Side-chain swaps in a nanobody against a flatworm oxidoreductase domain protein

The target was an NADP-dependent oxidoreductase domain-containing protein from Platyhelminthes. Its site lay mostly in loops and included the aromatic residues Trp22, Trp81, Trp113, Phe117, Phe124, Phe133, Phe191 and Tyr210, along with the charged Glu186 and Arg126. All structures and outcomes here came from computational prediction, and none was measured.

Target sequence: MMQTSLKLLSGESIPMLGLGTWTAPPGTMKTVIFSALKAGYRHIDAAFLYGNEKDIGEALEESMKKLNIQREDIFITTKCWCTHLRPEYVRKCCQMSLSDLRLPYVDLYLIHWPVAFQHSDVSFPRASNGHDFLLDDVPLLDTWKAMENLVDDGMVRAIGLSNFNRRQIDTIMNGARIKPVNLQIEINANFPNTKLVEYAQASGLTVTAYAPLGSPSAAVWKDVIQGFWPVYLFTVIKPIFSLLPGFVKSRNATTKRRLRSCFAIYCNEI

Starting nanobody: QVQLQESGGGLVQPGGSLRLSCAASGTEIIMSSMGWYRQAPGKERELVASISTLGDTKYAESVEGRFTISRDNVKNTLYLQMNSLKPEDTAMYYCRDEDLLSWGQGTQVTVSS

Predicted starting complex, target first:
Amino acid sequence: MMQTSLKLLSGESIPMLGLGTWTAPPGTMKTVIFSALKAGYRHIDAAFLYGNEKDIGEALEESMKKLNIQREDIFITTKCWCTHLRPEYVRKCCQMSLSDLRLPYVDLYLIHWPVAFQHSDVSFPRASNGHDFLLDDVPLLDTWKAMENLVDDGMVRAIGLSNFNRRQIDTIMNGARIKPVNLQIEINANFPNTKLVEYAQASGLTVTAYAPLGSPSAAVWKDVIQGFWPVYLFTVIKPIFSLLPGFVKSRNATTKRRLRSCFAIYCNEI
Amino acid sequence: QVQLQESGGGLVQPGGSLRLSCAASGTEIIMSSMGWYRQAPGKERELVASISTLGDTKYAESVEGRFTISRDNVKNTLYLQMNSLKPEDTAMYYCRDEDLLSWGQGTQVTVSS
Repeated sequence: MMQTSLKLLSGESIPMLGLGTWTAPPGTMKTVIFSALKAGYRHIDAAFLYGNEKDIGEALEESMKKLNIQREDIFITTKCWCTHLRPEYVRKCCQMSLSDLRLPYVDLYLIHWPVAFQHSDVSFPRASNGHDFLLDDVPLLDTWKAMENLVDDGMVRAIGLSNFNRRQIDTIMNGARIKPVNLQIEINANFPNTKLVEYAQASGLTVTAYAPLGSPSAAVWKDVIQGFWPVYLFTVIKPIFSLLPGFVKSRNATTKRRLRSCFAIYCNEI
Repeated sequence: QVQLQESGGGLVQPGGSLRLSCAASGTEIIMSSMGWYRQAPGKERELVASISTLGDTKYAESVEGRFTISRDNVKNTLYLQMNSLKPEDTAMYYCRDEDLLSWGQGTQVTVSS
């Protein structure tokens, strides 16, 4: 029997198949969200950076009313952007996302990248020379402590990491009061990330793959996302035991096939 | 609007080197997995090299050890260093943003004996 959700360390369940919202064309969000929820999606993956959380919030509110879906039935992820990693700005970033999404809380809140930019209204602030990013020197644990305060305040149910490497995960794990529950990273046939996935899962993290169909074959994307252009598929990877080298090669093909199968099941319910 | 502009192609003798560049605008490539593809006359477009958002690289068997993909996220530019070029490397080379599914217009590489 195919498992459709995994248990987080925080006690909530995360749906294994999610709808990514990066690069959705203007004016399409209502159709995309409605179609996905009608097809049985119960996980929406957003971010402050994408600049479309107002559109997502409007679409969610309208579609959930039409489909009689309760807030508790949908798992919402969003992310704190690099310009807001200094502790005094983490809450502001989350508040802006909650306001735009029209939600009292999100289920999962991630540090989007482990790189801090100086605080700015511009997502990629650059020096006056037009080239260098305006970086900020923010210890990751300082950002994490601000993330923990969001959990204490009920703004988010659980917190996690995106685009972190092993050493950065260790930094958080060694100093966290509230453990991260999820790692979101690129995983596909070209970049299986097997060692990092095994490490994260052994540490108790669920792993969310973004761009899981990152094959160069455009036909795969067209078949999967008909009516949802452009859309990323997200999936939570099932725990994997250690494998022989030969199994690692087979697993890449099997993982890709499993992701397609999960999506096809949901599409058949339209 | 996302645009990818390749440059650095040209005519080169066998054993020579070229460096291709792909300048991106309308998006920040730090957000994307990127790739170089090529298409020889009468053949299908094929992946040459790709680089993940975390910097992991993958190469076609025919170019491994000779080509190096790299990226400069600050300059918003993708590179392909091509060494030890062979006549069979002659093709139109394309840059691709793998997450946005966007293509460049291509740059011609010709290796002539």

Residues were numbered sequentially along each chain, without an antibody numbering scheme. Every swap was in the nanobody, and each candidate was made from and compared with the current lead, initially the starting design.

With p.Thr53Met in CDR2, computed binding went down. Thr53 had packed against target Trp113 and hydrogen-bonded to Glu186 and Tyr210. Methionine lacks the hydroxyl such bonds probably needed, although this candidate could not be placed reliably enough to confirm their loss.

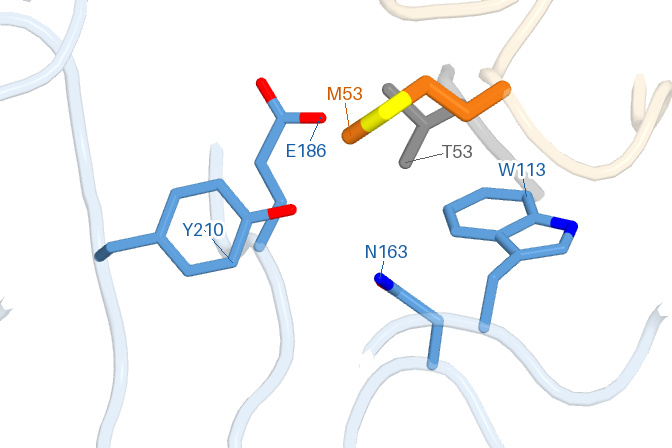
The p.Thr53Met swap near target Trp113, Glu186 and Tyr210, with the old side chain gray, the new one orange and target residues blue. Here and below, any dashes link polar atoms that lie close in one sampled model; the discussion ignores those that don't recur across predictions.

The CDR3 swap p.Asp99Met was predicted to improve binding and became the current lead. Asp99 had touched target Trp22 and Tyr232, with a backbone hydrogen bond to the latter, but its negative charge sat close to that of Glu186. Met99 gave up Tyr232 and packed against Trp22, Glu186 and Tyr210. Relief of charge repulsion, together with the new packing, was the likely benefit.

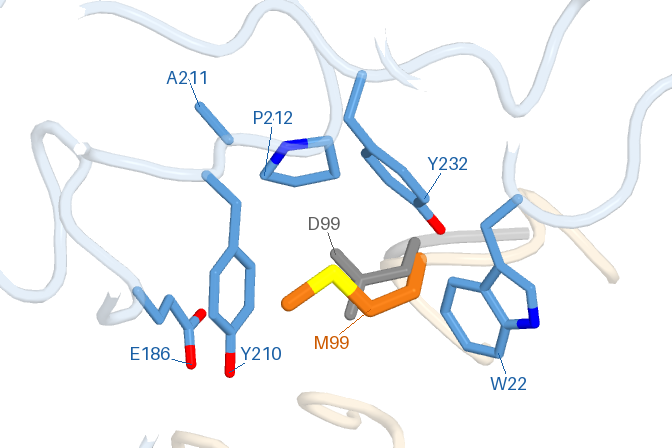
The p.Asp99Met swap with target Trp22, Glu186, Tyr210 and Tyr232.

Predicted affinity increased with p.Ile30Met/p.Leu101Gly, and both swaps were carried forward. In CDR1, Ile30 had rested on target Phe124, whereas the longer, more flexible Met30 reached Trp113 and Phe117. In CDR3, Leu101 had only grazed target Trp229, and Gly101 made no persistent contact. Nanobody Lys58 also lost a contact with Phe191. The new aromatic packing was a plausible cause, but neither swap was tested alone.

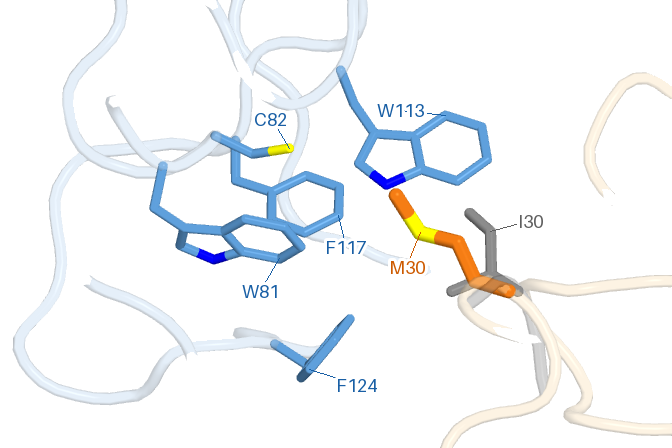
The p.Ile30Met swap with target Trp113, Phe117 and Phe124.

For p.Met31Ile in CDR1, the predicted effect was positive, making this candidate the current lead. Met31 had contacted target Trp22, Leu49, Trp81 and Phe124. Ile31 exchanged Leu49 for Trp113, and the neighboring Met30 gained Phe133. A compact, branched side chain apparently fitted well among these rings.

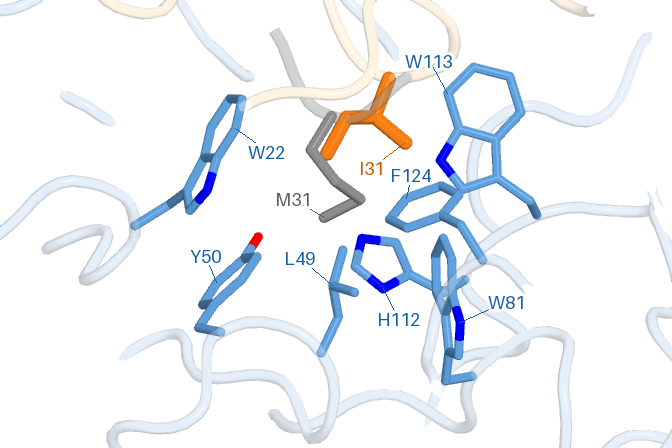
The p.Met31Ile swap with target Trp22, Leu49, Trp81, Trp113 and Phe124.

When p.Thr53Met was made in this background, computed binding went down sharply. Met53 preserved threonine's packing against target Trp113 and Tyr210 but lost the hydrogen bonds to Glu186 and Tyr210, including the backbone bond. Nanobody Met30 also lost Phe133, and Leu54 lost Ile185. Hydrophobic contact seemed a poor substitute for threonine's polar bonds.

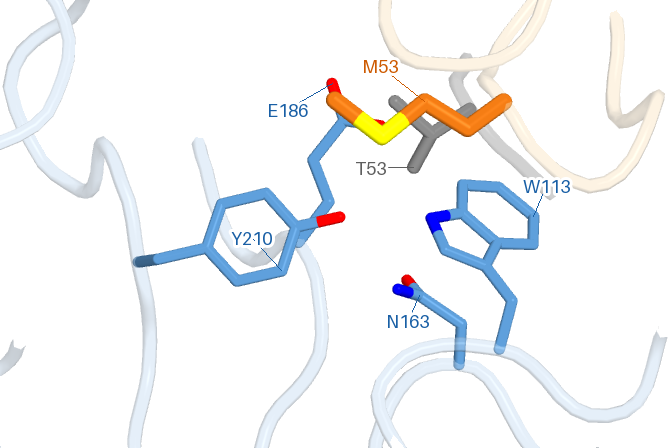
The p.Thr53Met swap beside target Trp113, Asn163, Glu186 and Tyr210.

The candidate p.Ser33Arg/p.Asp56Ser was far inferior by the score. In CDR1, Ser33 had hydrogen-bonded to target Glu186. Arg33 formed a salt bridge there, packed on Phe191 and bonded to the backbone of Ala211 and Leu213, while Ser56 in CDR2 retained aspartate's contact with Phe191. However, nanobody Met30, Ile31 and Thr53 lost their packing on Phe133, Trp81 and Tyr210, respectively. The bulky arginine may have displaced the surrounding interface, though its effect could not be separated from that of Ser56.

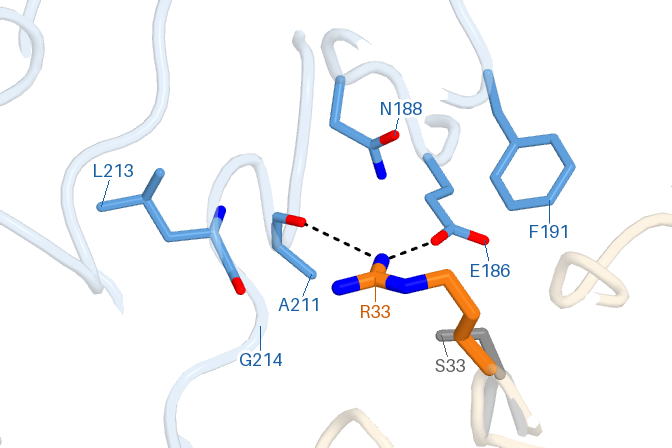
The p.Ser33Arg swap with target Glu186, Phe191, Ala211 and Leu213.

With p.Glu28Leu in CDR1, predicted affinity decreased substantially. Glu28 had packed on target Phe124 and formed a salt bridge with Arg126. Leu28 touched Phe117, Phe124 and Phe133 but could not pair with the arginine, and framework Asn73 lost its backbone hydrogen bond to Arg126 too. Elsewhere in the nanobody, Met30 traded Phe133 for Val115, Asn76 gained Phe133 and Ile31 lost Trp22. The charge pair appeared to be worth more than extra aromatic packing.

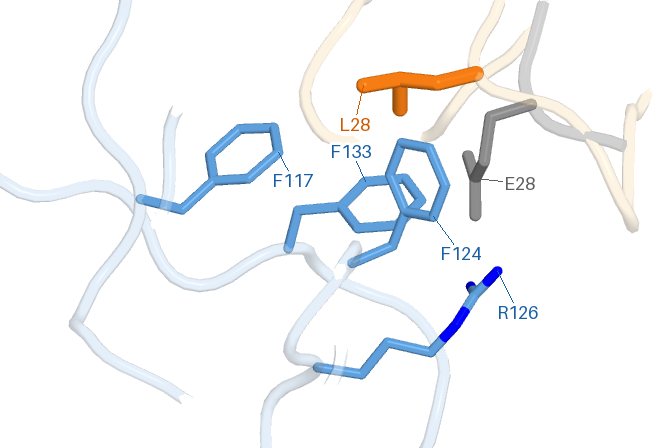
The p.Glu28Leu swap with target Phe117, Phe124, Arg126 and Phe133.

The pair p.Ser33Asn/p.Leu100Ser was predicted to impair binding severely. Ser33 had bonded to target Glu186, and Leu100 in CDR3 had lain against Trp22. No dependable binding geometry emerged, so the new contacts were unknown. A larger residue at 33, a weaker hydrophobic partner for the tryptophan, or both could have been responsible.

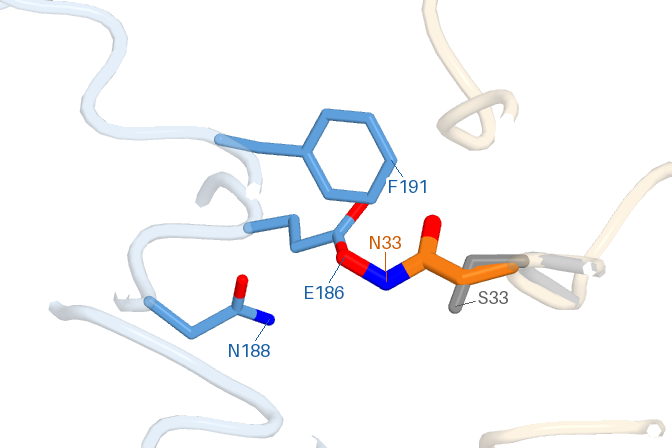
The p.Ser33Asn swap near target Glu186, Asn188 and Phe191.

The predicted effect of p.Ile31Phe was negative. Compared with isoleucine, Phe31 kept target Trp81, Trp113 and Phe124, added Cys82 and Phe117, and lost Trp22. Nanobody Met30 gained Val115 but lost Trp113 and Phe117, and Leu54 lost Ile185. The large ring seemed to take space that Met30 had been using.

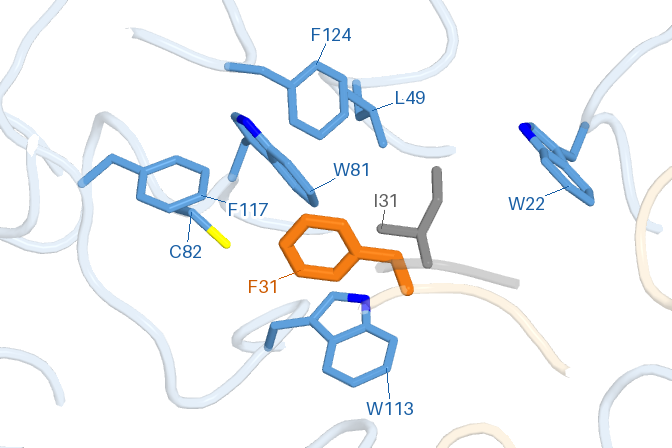
The p.Ile31Phe swap with target Trp22, Trp81, Cys82, Trp113, Phe117 and Phe124.

Computed binding went down steeply for p.Thr53Met/p.Lys58Asp, both in CDR2. Met53 kept its packing and the backbone bond to target Glu186, but lacked threonine's side-chain bonds to Glu186 and Tyr210. Lys58 had packed on Asn190 and Phe191, whereas Asp58 formed a salt bridge with Lys249. Nanobody Ile31 gained Leu49, while Met30 again lost Phe133 and Leu54 lost Ile185. Because Met53 alone had produced a large drop, the contribution of Asp58 was unclear, but its salt bridge did not rescue the candidate.

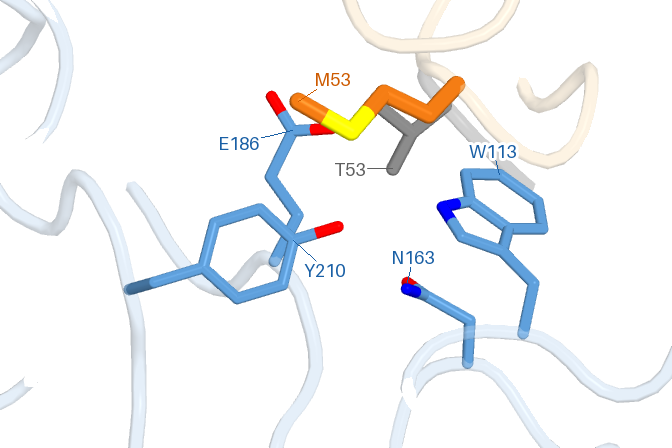
The p.Thr53Met swap of this pair, with target Trp113, Glu186 and Tyr210.

Another CDR2 pair, p.Ser50Phe/p.Thr53Phe, was markedly inferior by the score. Ser50 had sat against target Phe191, and Thr53 had supplied the bonds to Glu186 and Tyr210. The model could not settle on a trustworthy complex. Crowding by two large rings and loss of the threonine hydroxyl were both possible explanations.

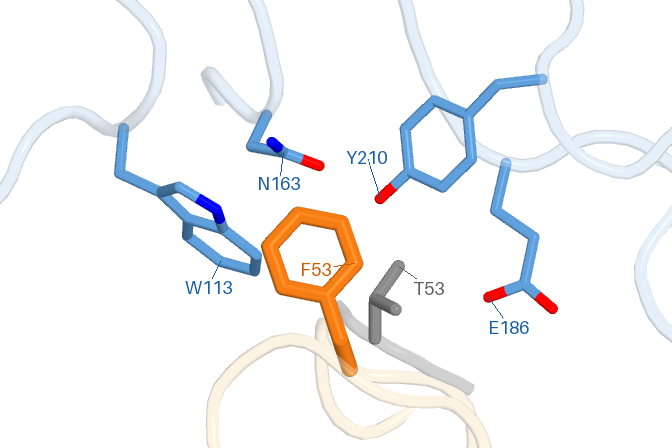
The p.Thr53Phe swap, laid onto the earlier design's pose, with target Trp113, Glu186 and Tyr210.

After p.Asp56Glu, predicted affinity was essentially unchanged, and the current lead was retained. Both residues packed on target Phe191, so an extra methylene with the same charge apparently made little difference.

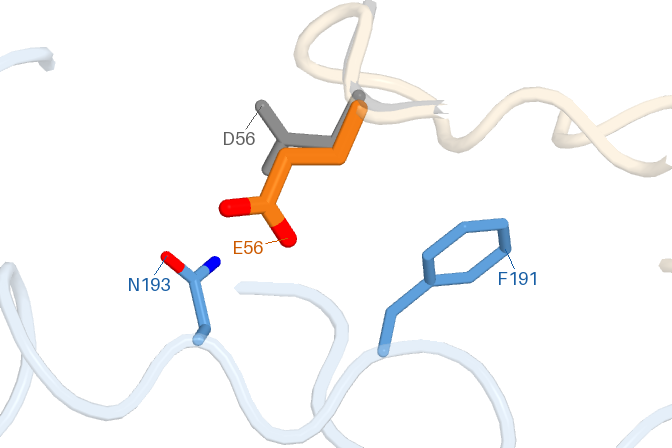
The p.Asp56Glu swap with target Phe191 and Asn193.

The CDR3 swap p.Arg96Gly was predicted to impair binding. Arg96 had only brushed target Ser215, and Gly96 had no stable partner. These contacts did not explain the decline, although glycine may have loosened the loop.

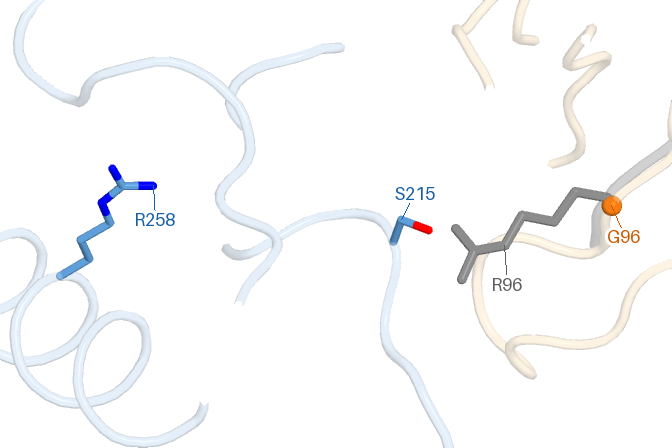
The p.Arg96Gly swap with target Ser215 and Arg258.

For p.Met30Val, the predicted effect was strongly negative. Met30 had spanned target Trp113, Phe117 and Phe133, whereas Val30 touched only Phe124, as the original isoleucine had. Nanobody Ile31 also lost Trp81. Short, branched side chains at position 30 seemed unable to reach into the aromatic cluster.

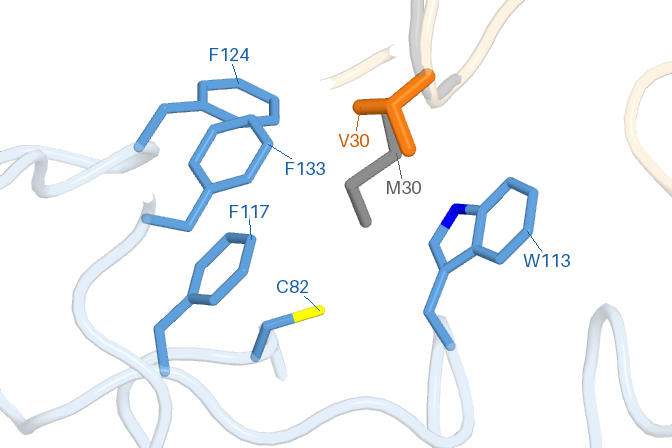
The p.Met30Val swap with target Trp113, Phe117, Phe124 and Phe133.

The best design overall carried p.Ile30Met/p.Met31Ile/p.Leu101Gly together with p.Asp99Met. It was far superior to the starting nanobody by the score, and its interface was predicted with confidence.

Final nanobody: QVQLQESGGGLVQPGGSLRLSCAASGTEIMISSMGWYRQAPGKERELVASISTLGDTKYAESVEGRFTISRDNVKNTLYLQMNSLKPEDTAMYYCRDEMLGSWGQGTQVTVSS

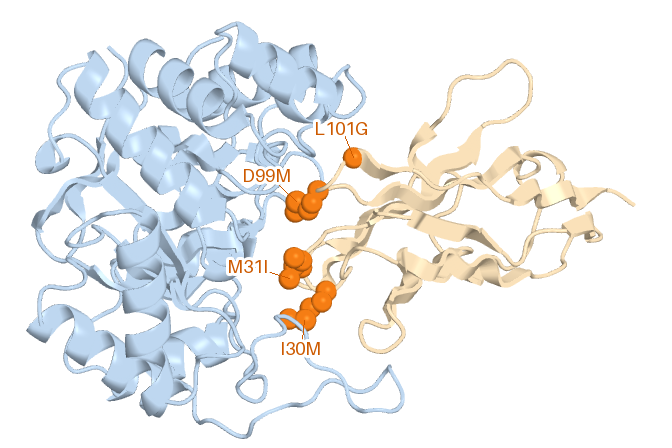
The final complex, with the target pale blue, the nanobody pale orange and side chains that differ from the start as orange spheres.

The predictions favored hydrophobic side chains of the right shape against the target's aromatic cluster: a long, flexible methionine at nanobody position 30 for Trp113, Phe117 and Phe133, and a compact isoleucine at 31 for Trp22, Trp81, Trp113 and Phe124. At 99, beside target Glu186, they preferred neutral methionine to aspartate. They also favored two polar anchors, nanobody Thr53 bonding to Glu186 and Tyr210, and nanobody Glu28 pairing with Arg126. Keeping the nanobody's Ser33 and Leu100 looked prudent, though they were changed only in paired swaps, while position 56 accepted either acidic residue. The changes to avoid, according to the predictions, were replacing either anchor with a hydrophobe, shortening position 30, placing a bulky ring at 31, returning a negative charge to 99 and reducing Arg96 to glycine.